Designing a minibinder against the 4-vinyl reductase 4VR

The surface that the binder covered on 4VR, a 4-vinyl reductase from Methanotorris formicicus, was formed by helices, short stretches of strand and neighboring loops. It mixed aromatic and aliphatic side chains with polar and charged ones. Every structure and outcome here came from a structural model and remains an unverified prediction.

Target sequence: MSYIAIKKIKEKGSEITLYEIGYEFGKFLKPKNIRELKTFFRKNNLGILEIESRKPFILKVRECAMCGGLEINEPICYFDAGLLAGALECILNKTVVVDEIKCMGQGYDACYFKIGVVNNNPTISEY

Starting binder, with two helices and 64 residues: GEESEEIAFLLKQLRVLRRLKRKLIPKAIDHYNDDDETEYLRHFVHKFDRIIRKLSKVIRERAQ

Here is the predicted structure of the unmutated complex.
């Protein structure tokens, strides 16, 4: 099975990605700040969330539960990426896109997530 | 092999998703006075259940 099929969980005409499910979960958590998000990661054994850099904005997850112990050649922590995006949107009140750039499954010491913040000026429109 | 790595990945996803689903159930119960939010939460829990079932099925098919 290709990792594309794992990334997209195929089900009878529904193509829901792990990123999308993570994103909805992060929005549901509605953390007020990164400290609450760190606590959530620790209490639920998802790994140890840390700020690696603020400019560029990079978060890392040590001891990642999603990919630890695997041997793969590309980043695969799609659910974590989505979760961080949804949660950070609540914290920052801006649209967030998250890309995993290094993964423990590839042999790195942690999973590294680059945080892209999009300026989403509120308008009268329904967006 | 590659197949065993895929199964290990799927098992990790399944374990995490099941753990996180437990966080959704108490909130669904607590939203008794907000029918729209309760309905949204029920739909989201169903999406989680669908993903969990799909992962379980793929694991069974791969493990033979």
């Amino acid at each position: 099975m290709s990792y594309i099929a794992i990334k997209k969980i195929k089900e009878k005409g529904s193509e829901i990605t792990l990123y999308e499910i993570g994103y909805e979960f992060g929005k549901f958590l509605k953390p007020k700040n990164i400290r609450e998000l760190k606590t959530f990661f620790r209490k639920n054994n998802l790994g140890i969330l840390e700020i690696e850099s603020r400019k560029p904005f990079i978060l890392k997850v040590r001891e990642c539960a999603m990919c630890g112990g695997l041997e793969i050649n590309e980043p695969i922590c799609y659910f974590d990426a989505g979760l961080l995006a949804g949660a950070l949107e609540c914290i920052l009140n801006k649209t967030v896109v998250v890309d995993e750039i290094k993964c423990m499954g590839q042999g790195y010491d942690a999973c590294y997530f680059k945080i892209g913040v999009v300026n989403n000026n509120p308008t009268i429109s329904e967006y | 092999g590659e197949e065993s790595e895929e199964i290990a990945f799927l098992l990790k996803q399944l374990r995490v998703l099941r753990r996180l689903k437990r966080k959704l159930i108490p909130k669904a119960i607590d939203h008794y006075n907000d029918d729209d939010e309760t309905e949204y939460l029920r739909h989201f829990v169903h999406k989680f259940d669908r993903i969990i079932r799909k992962l379980s099925k793929v694991i069974r098919e791969r493990a033979q």

Design 1 swapped binder lysine 27 to alanine in the first helix and leucine 41 to phenylalanine in the second. The starting binder had no reliable placement on the target, so neither had known contacts. Predicted binding was essentially unchanged and the placement stayed uncertain, leaving the start as the running best.

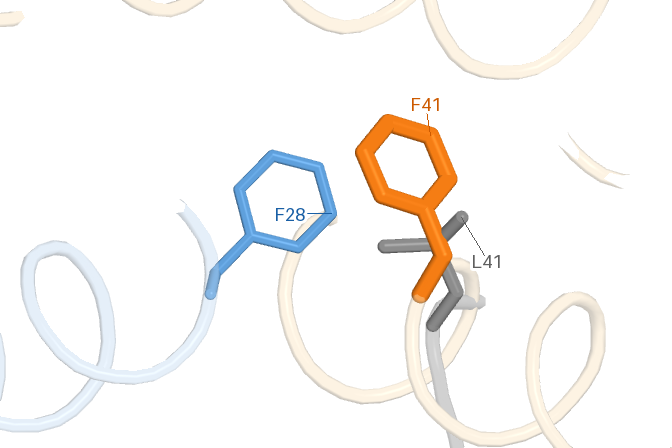
Leucine 41 to phenylalanine near target Phe28, with the old side chain gray, the new one orange and target residues blue. Here and below, any dashes link polar atoms that lie close in one sampled model; the description keeps to bonds found in a majority of the models.

Design 2 swapped phenylalanine 9, in the still unplaced first helix, to tryptophan. It was predicted to bind far better and became the running best. Trp9 nestled against target Ile6, Leu18, Leu70, Ile76 and Tyr78, and hydrogen-bonded to the backbone of Ile76. The indole probably anchored the binder by pairing a broad nonpolar face with an NH donor, which phenylalanine lacks.

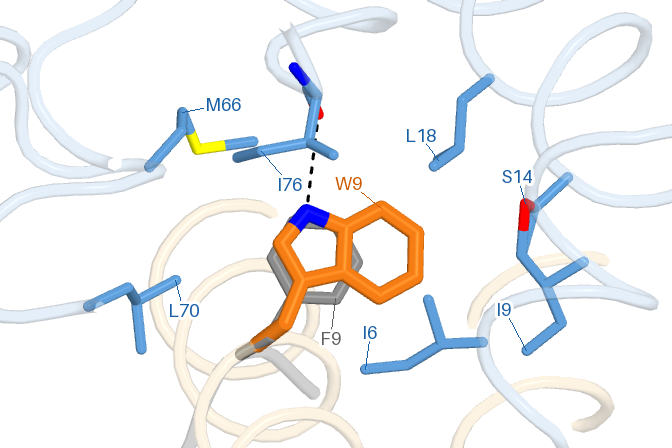
Phenylalanine 9 to tryptophan among target Ile6, Leu18, Leu70 and Ile76.

Design 3 swapped isoleucine 51, which touched target Ile21 from the second helix, to arginine. The modelled interaction got much weaker, and the binder lost its defined position. A long, charged side chain was likely a poor partner for this nonpolar spot.

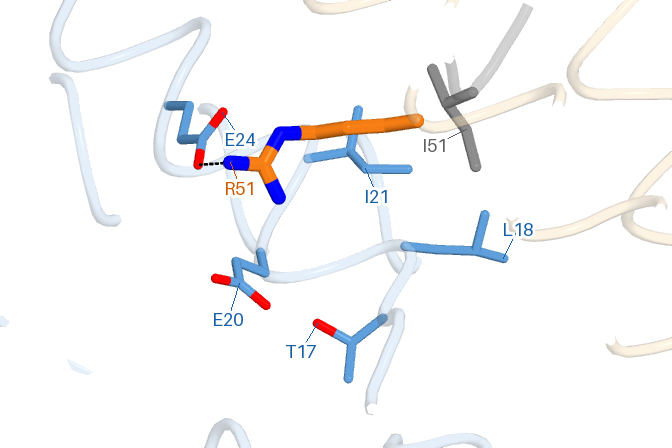
Isoleucine 51 to arginine near target Leu18, Ile21 and Glu24.

Design 4 swapped leucine 20 to threonine. From the first helix, the leucine had contacted target Phe25, Phe40, Asn44 and Phe79. The swap was computed to be strongly unfavorable, with no dependable placement. Shorter and more polar, threonine probably could not fill the space among the aromatic rings.

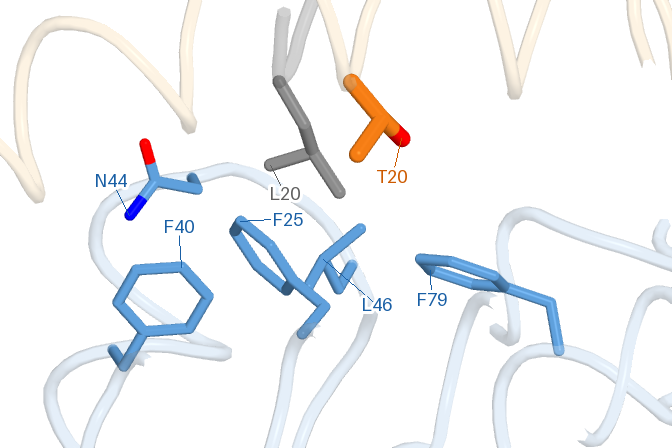
Leucine 20 to threonine beside target Phe25, Phe40, Asn44 and Phe79.

Design 5 swapped tryptophan 9, with its nonpolar contacts and hydrogen bond to target Ile76, to histidine. Predicted binding was far worse, and the binder's position became uncertain. Histidine can also donate a hydrogen bond, so the size and nonpolar surface of tryptophan seemed to matter too.

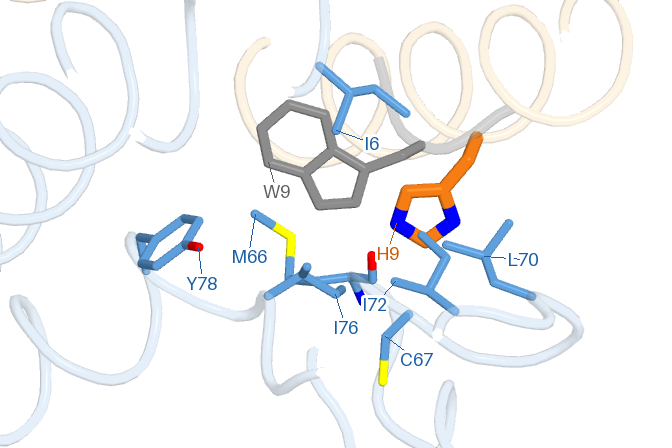
Tryptophan 9 to histidine, overlaid on the earlier pose, near target Ile6, Leu70, Ile76 and Tyr78.

Design 6 swapped glutamine 13 to tryptophan. This first-helix glutamine had rested on target Met66 and hydrogen-bonded to its backbone. The modelled interaction weakened sharply, leaving no settled arrangement. The rigid ring was probably too bulky and unable to reproduce the amide's bond.

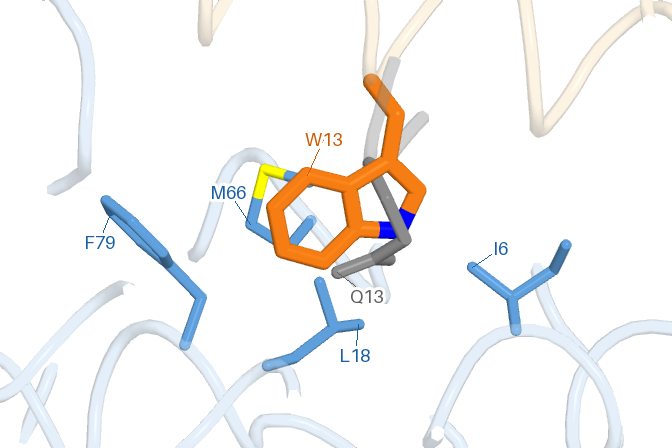
Glutamine 13 to tryptophan near target Leu18, Met66 and Phe79.

Design 7 swapped leucine 24, which lay against target Phe25 and Phe28, to valine. It was predicted to bind better and took over as the running best. Val24 touched target Phe25 and Phe40, while binder Ile25 gained contact with Phe25. The shorter side chain may have let the first helix settle more snugly.

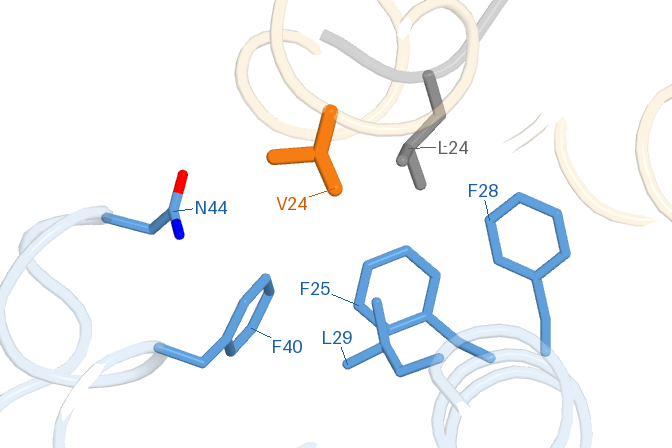
Leucine 24 to valine near target Phe25, Phe28 and Phe40.

Design 8 swapped alanine 63, at the end of the second helix and without lasting target contacts, to glutamate. Computed binding hardly moved, as suited a position that remained clear of the interface. The running best stayed.

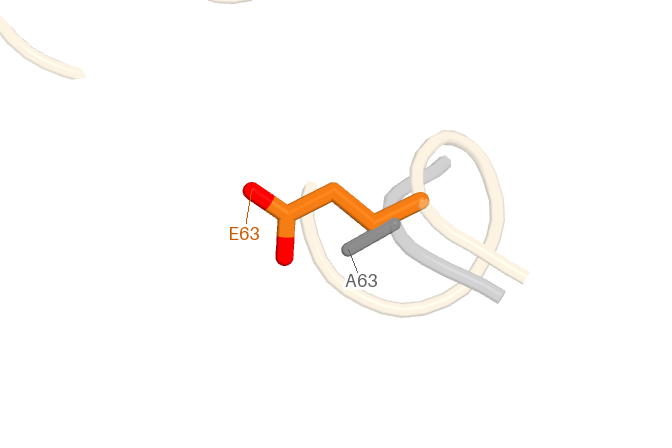
Alanine 63 to glutamate, with no target residue close enough to draw.

Design 9 swapped glutamate 5 to arginine and isoleucine 25 to valine. Glu5 had hydrogen-bonded to the backbone of target Glu71, despite their like charges, and Ile25 had touched target Phe25 and Phe28. The pair was computed to be unfavorable. Arg5 kept the bond and leaned on Glu71, and binder Lys54 gained target Ile9, but Val25 lost Phe25. That loss may have outweighed any relief of repulsion, although neither swap was tested alone.

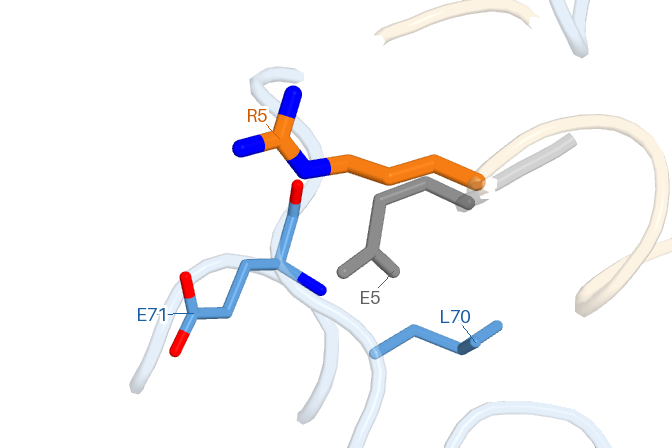
Glutamate 5 to arginine beside target Leu70 and Glu71.

Design 10 swapped lysine 47 to phenylalanine and lysine 54 to tyrosine, both in the second helix. Lys47 had touched target Ile16 and formed a salt bridge with Glu24, while Lys54 had only grazed target Ile9, Lys12 and Glu15. The design was predicted to bind much worse. Phe47 kept Ile16, Tyr54 lay against Ile9, and binder Tyr40 hydrogen-bonded to target Glu24. The missing salt bridge was a plausible cause, though either swap could have contributed.

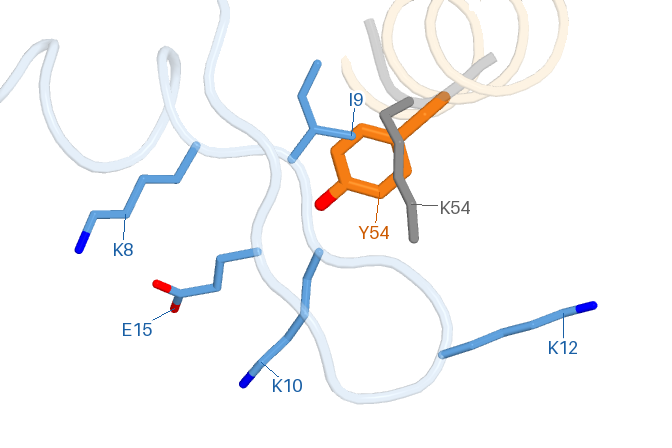
Lysine 54 to tyrosine near target Ile9, Lys12 and Glu15.

Design 11 swapped isoleucine 51 to valine and valine 58 to glutamate. Ile51 by now touched target Ile9, Ile16 and Ile21, whereas Val58 had no lasting partner. The modelled interaction got stronger, making this the running best. Val51 kept Ile9 and Ile21, Glu58 stayed free, and binder Leu10 and Lys54 gained target Ile6 and Ile9, respectively. A smaller nonpolar residue may have allowed a closer fit, or glutamate may have suited an exposed position; the effects could not be separated.

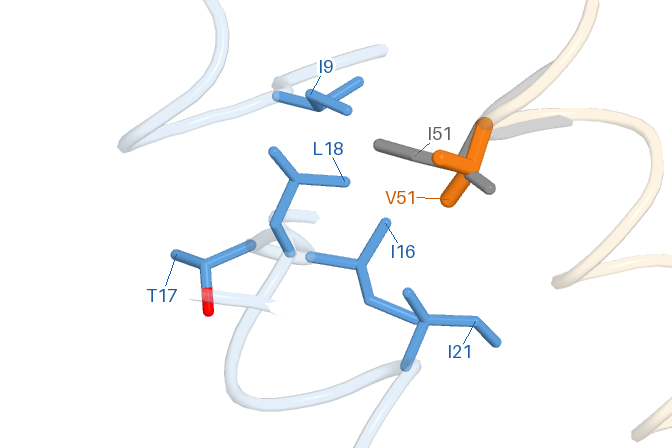
Isoleucine 51 to valine near target Ile9, Ile16 and Ile21.

Design 12 swapped leucine 20, then against target Phe25, Asn44 and Phe79, to phenylalanine. The swap was computed to be highly unfavorable. The ring gave up Asn44 and reached target Phe40 and Leu46. Elsewhere, binder Val24 and Tyr40 gained contacts, but binder Lys12, Phe44 and Lys47 lost target Cys67, Phe28 and Ile16, respectively. The extra bulk apparently disturbed the fit of both helices.

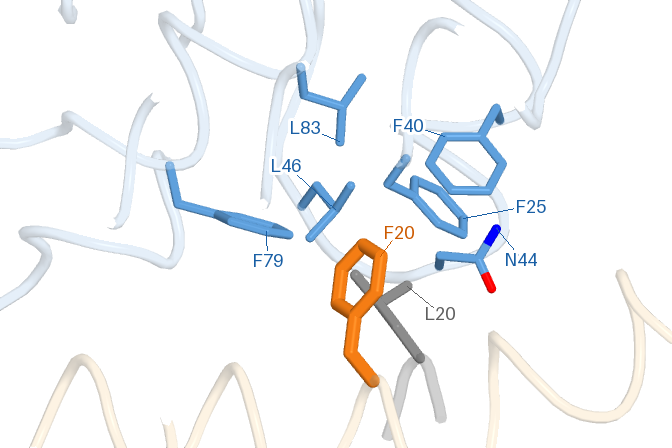
Leucine 20 to phenylalanine among target Phe25, Phe40, Leu46 and Phe79.

Design 13 swapped arginine 19 to lysine and leucine 20 to phenylalanine. Arg19 had only brushed target Lys43, Asn44 and Asn45, next to the leucine's aromatic pocket. Predicted binding was far worse. Lys19 remained marginal, and Phe20 extended to target Leu83. Binder Trp9 and Leu10 lost target Ile6, and binder Phe44 lost Phe28. Given design 12, the phenylalanine was the likelier cause.

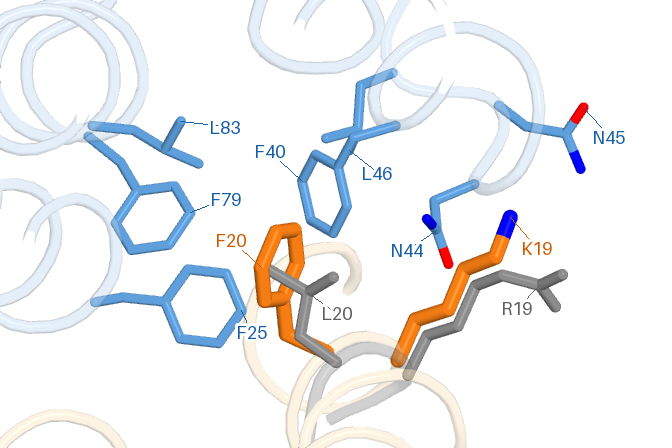
Arginine 19 to lysine and leucine 20 to phenylalanine near target Phe25, Asn44, Asn45 and Leu83.

Design 14 swapped lysine 54, resting on target Ile9, to arginine. The modelled interaction stayed about the same, and the running best was retained. Arginine made the same contact, presumably because both residues offer a long, flexible stem.

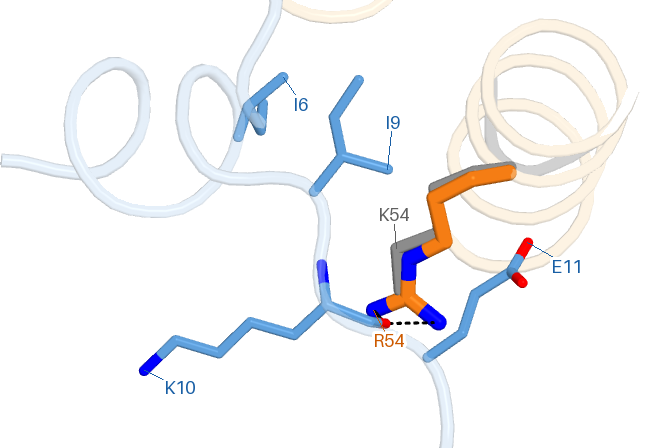
Lysine 54 to arginine beside target Ile9 and Glu11.

Design 15 swapped leucine 17, which met target Phe79 from the first helix, to asparagine. It was predicted to bind much worse and could not be placed reliably. Asparagine likely suited neither the nonpolar ring nor the helix, which it tends to destabilize.

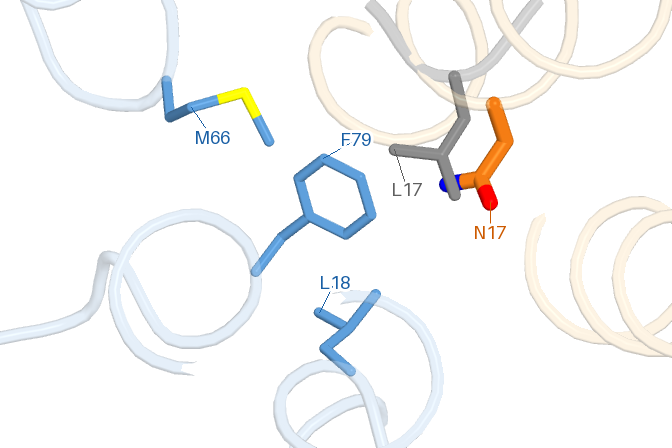
Leucine 17 to asparagine, overlaid on the earlier pose, near target Leu18, Met66 and Phe79.

Design 16 swapped glutamate 5, bonded to the backbone of target Glu71, and leucine 20, against target Phe25, Asn44 and Phe79, both to phenylalanine. The modelled interaction got far weaker. The binder shifted, Phe5 traded the bond for contact with target Ala5, and Phe20 again reached target Leu83. Binder Trp9 gained target Ile9 but, with Leu10, lost Ile6. Crowding at position 20 probably recurred, leaving the part played by Phe5 unclear.

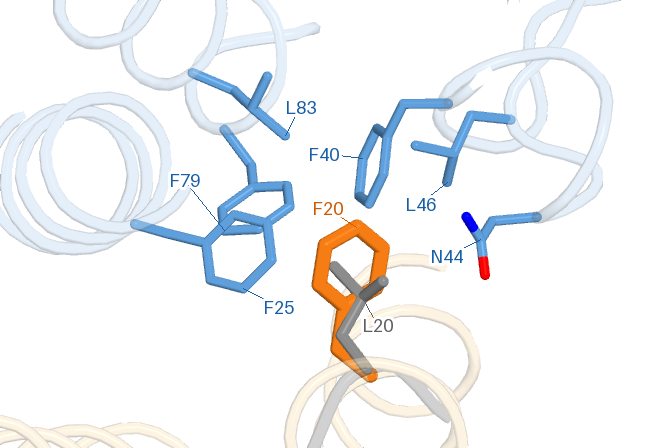
Leucine 20 to phenylalanine near target Phe25, Phe40, Phe79 and Leu83.

Design 17 swapped leucine 20, with those same neighbors, to lysine. Predicted binding fell steeply, and no stable placement emerged. Burying a charge among aromatic rings was probably too costly.

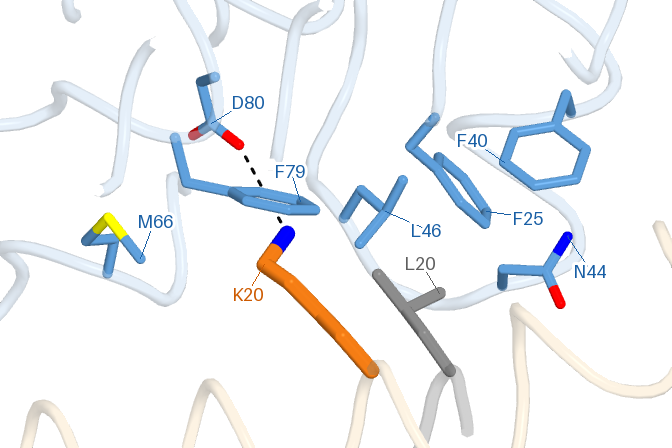
Leucine 20 to lysine near target Phe25, Phe40, Phe79 and Asp80.

Design 11 was the best overall, carrying Trp9, Val24, Val51 and Glu58. It was predicted to bind far better than the start, with a well-defined modelled interface.

Final binder: GEESEEIAWLLKQLRVLRRLKRKVIPKAIDHYNDDDETEYLRHFVHKFDRVIRKLSKEIRERAQ

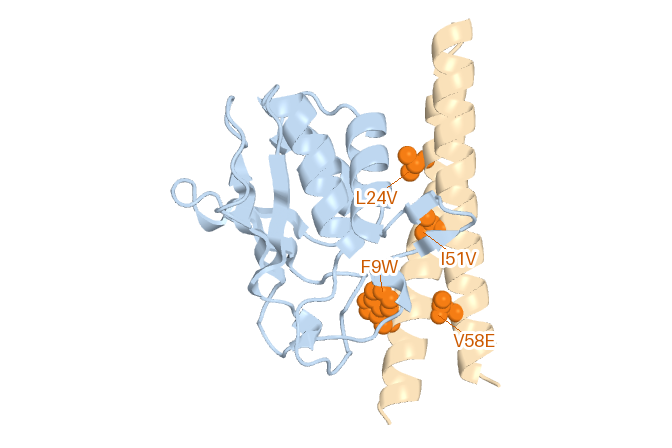
The final complex, with the target pale blue, the binder pale orange and side chains that differ from the start as orange spheres.

The predictions favored tryptophan at binder position 9, filling the nonpolar site around target Leu18, Leu70 and Ile76 and bonding to its backbone. The target's aromatic patch of Phe25, Phe28, Phe40 and Phe79 was best served by leucines at binder positions 17 and 20, valine at 24 and probably isoleucine at 25, supported by binder Phe44 and Phe48. A compact nonpolar residue at 51 suited target Ile9 and Ile21. Polar support came from binder Gln13 bonding to the backbone of target Met66, and from salt bridges joining binder Lys47 and Arg50 to target Glu24 and Glu11, although Arg50 was never varied. Positions 54 and 63 tolerated modest changes. The predictions argued against smaller rings at 9, bulk at 13 or 20, and polar or charged side chains at 17, 20 and 51.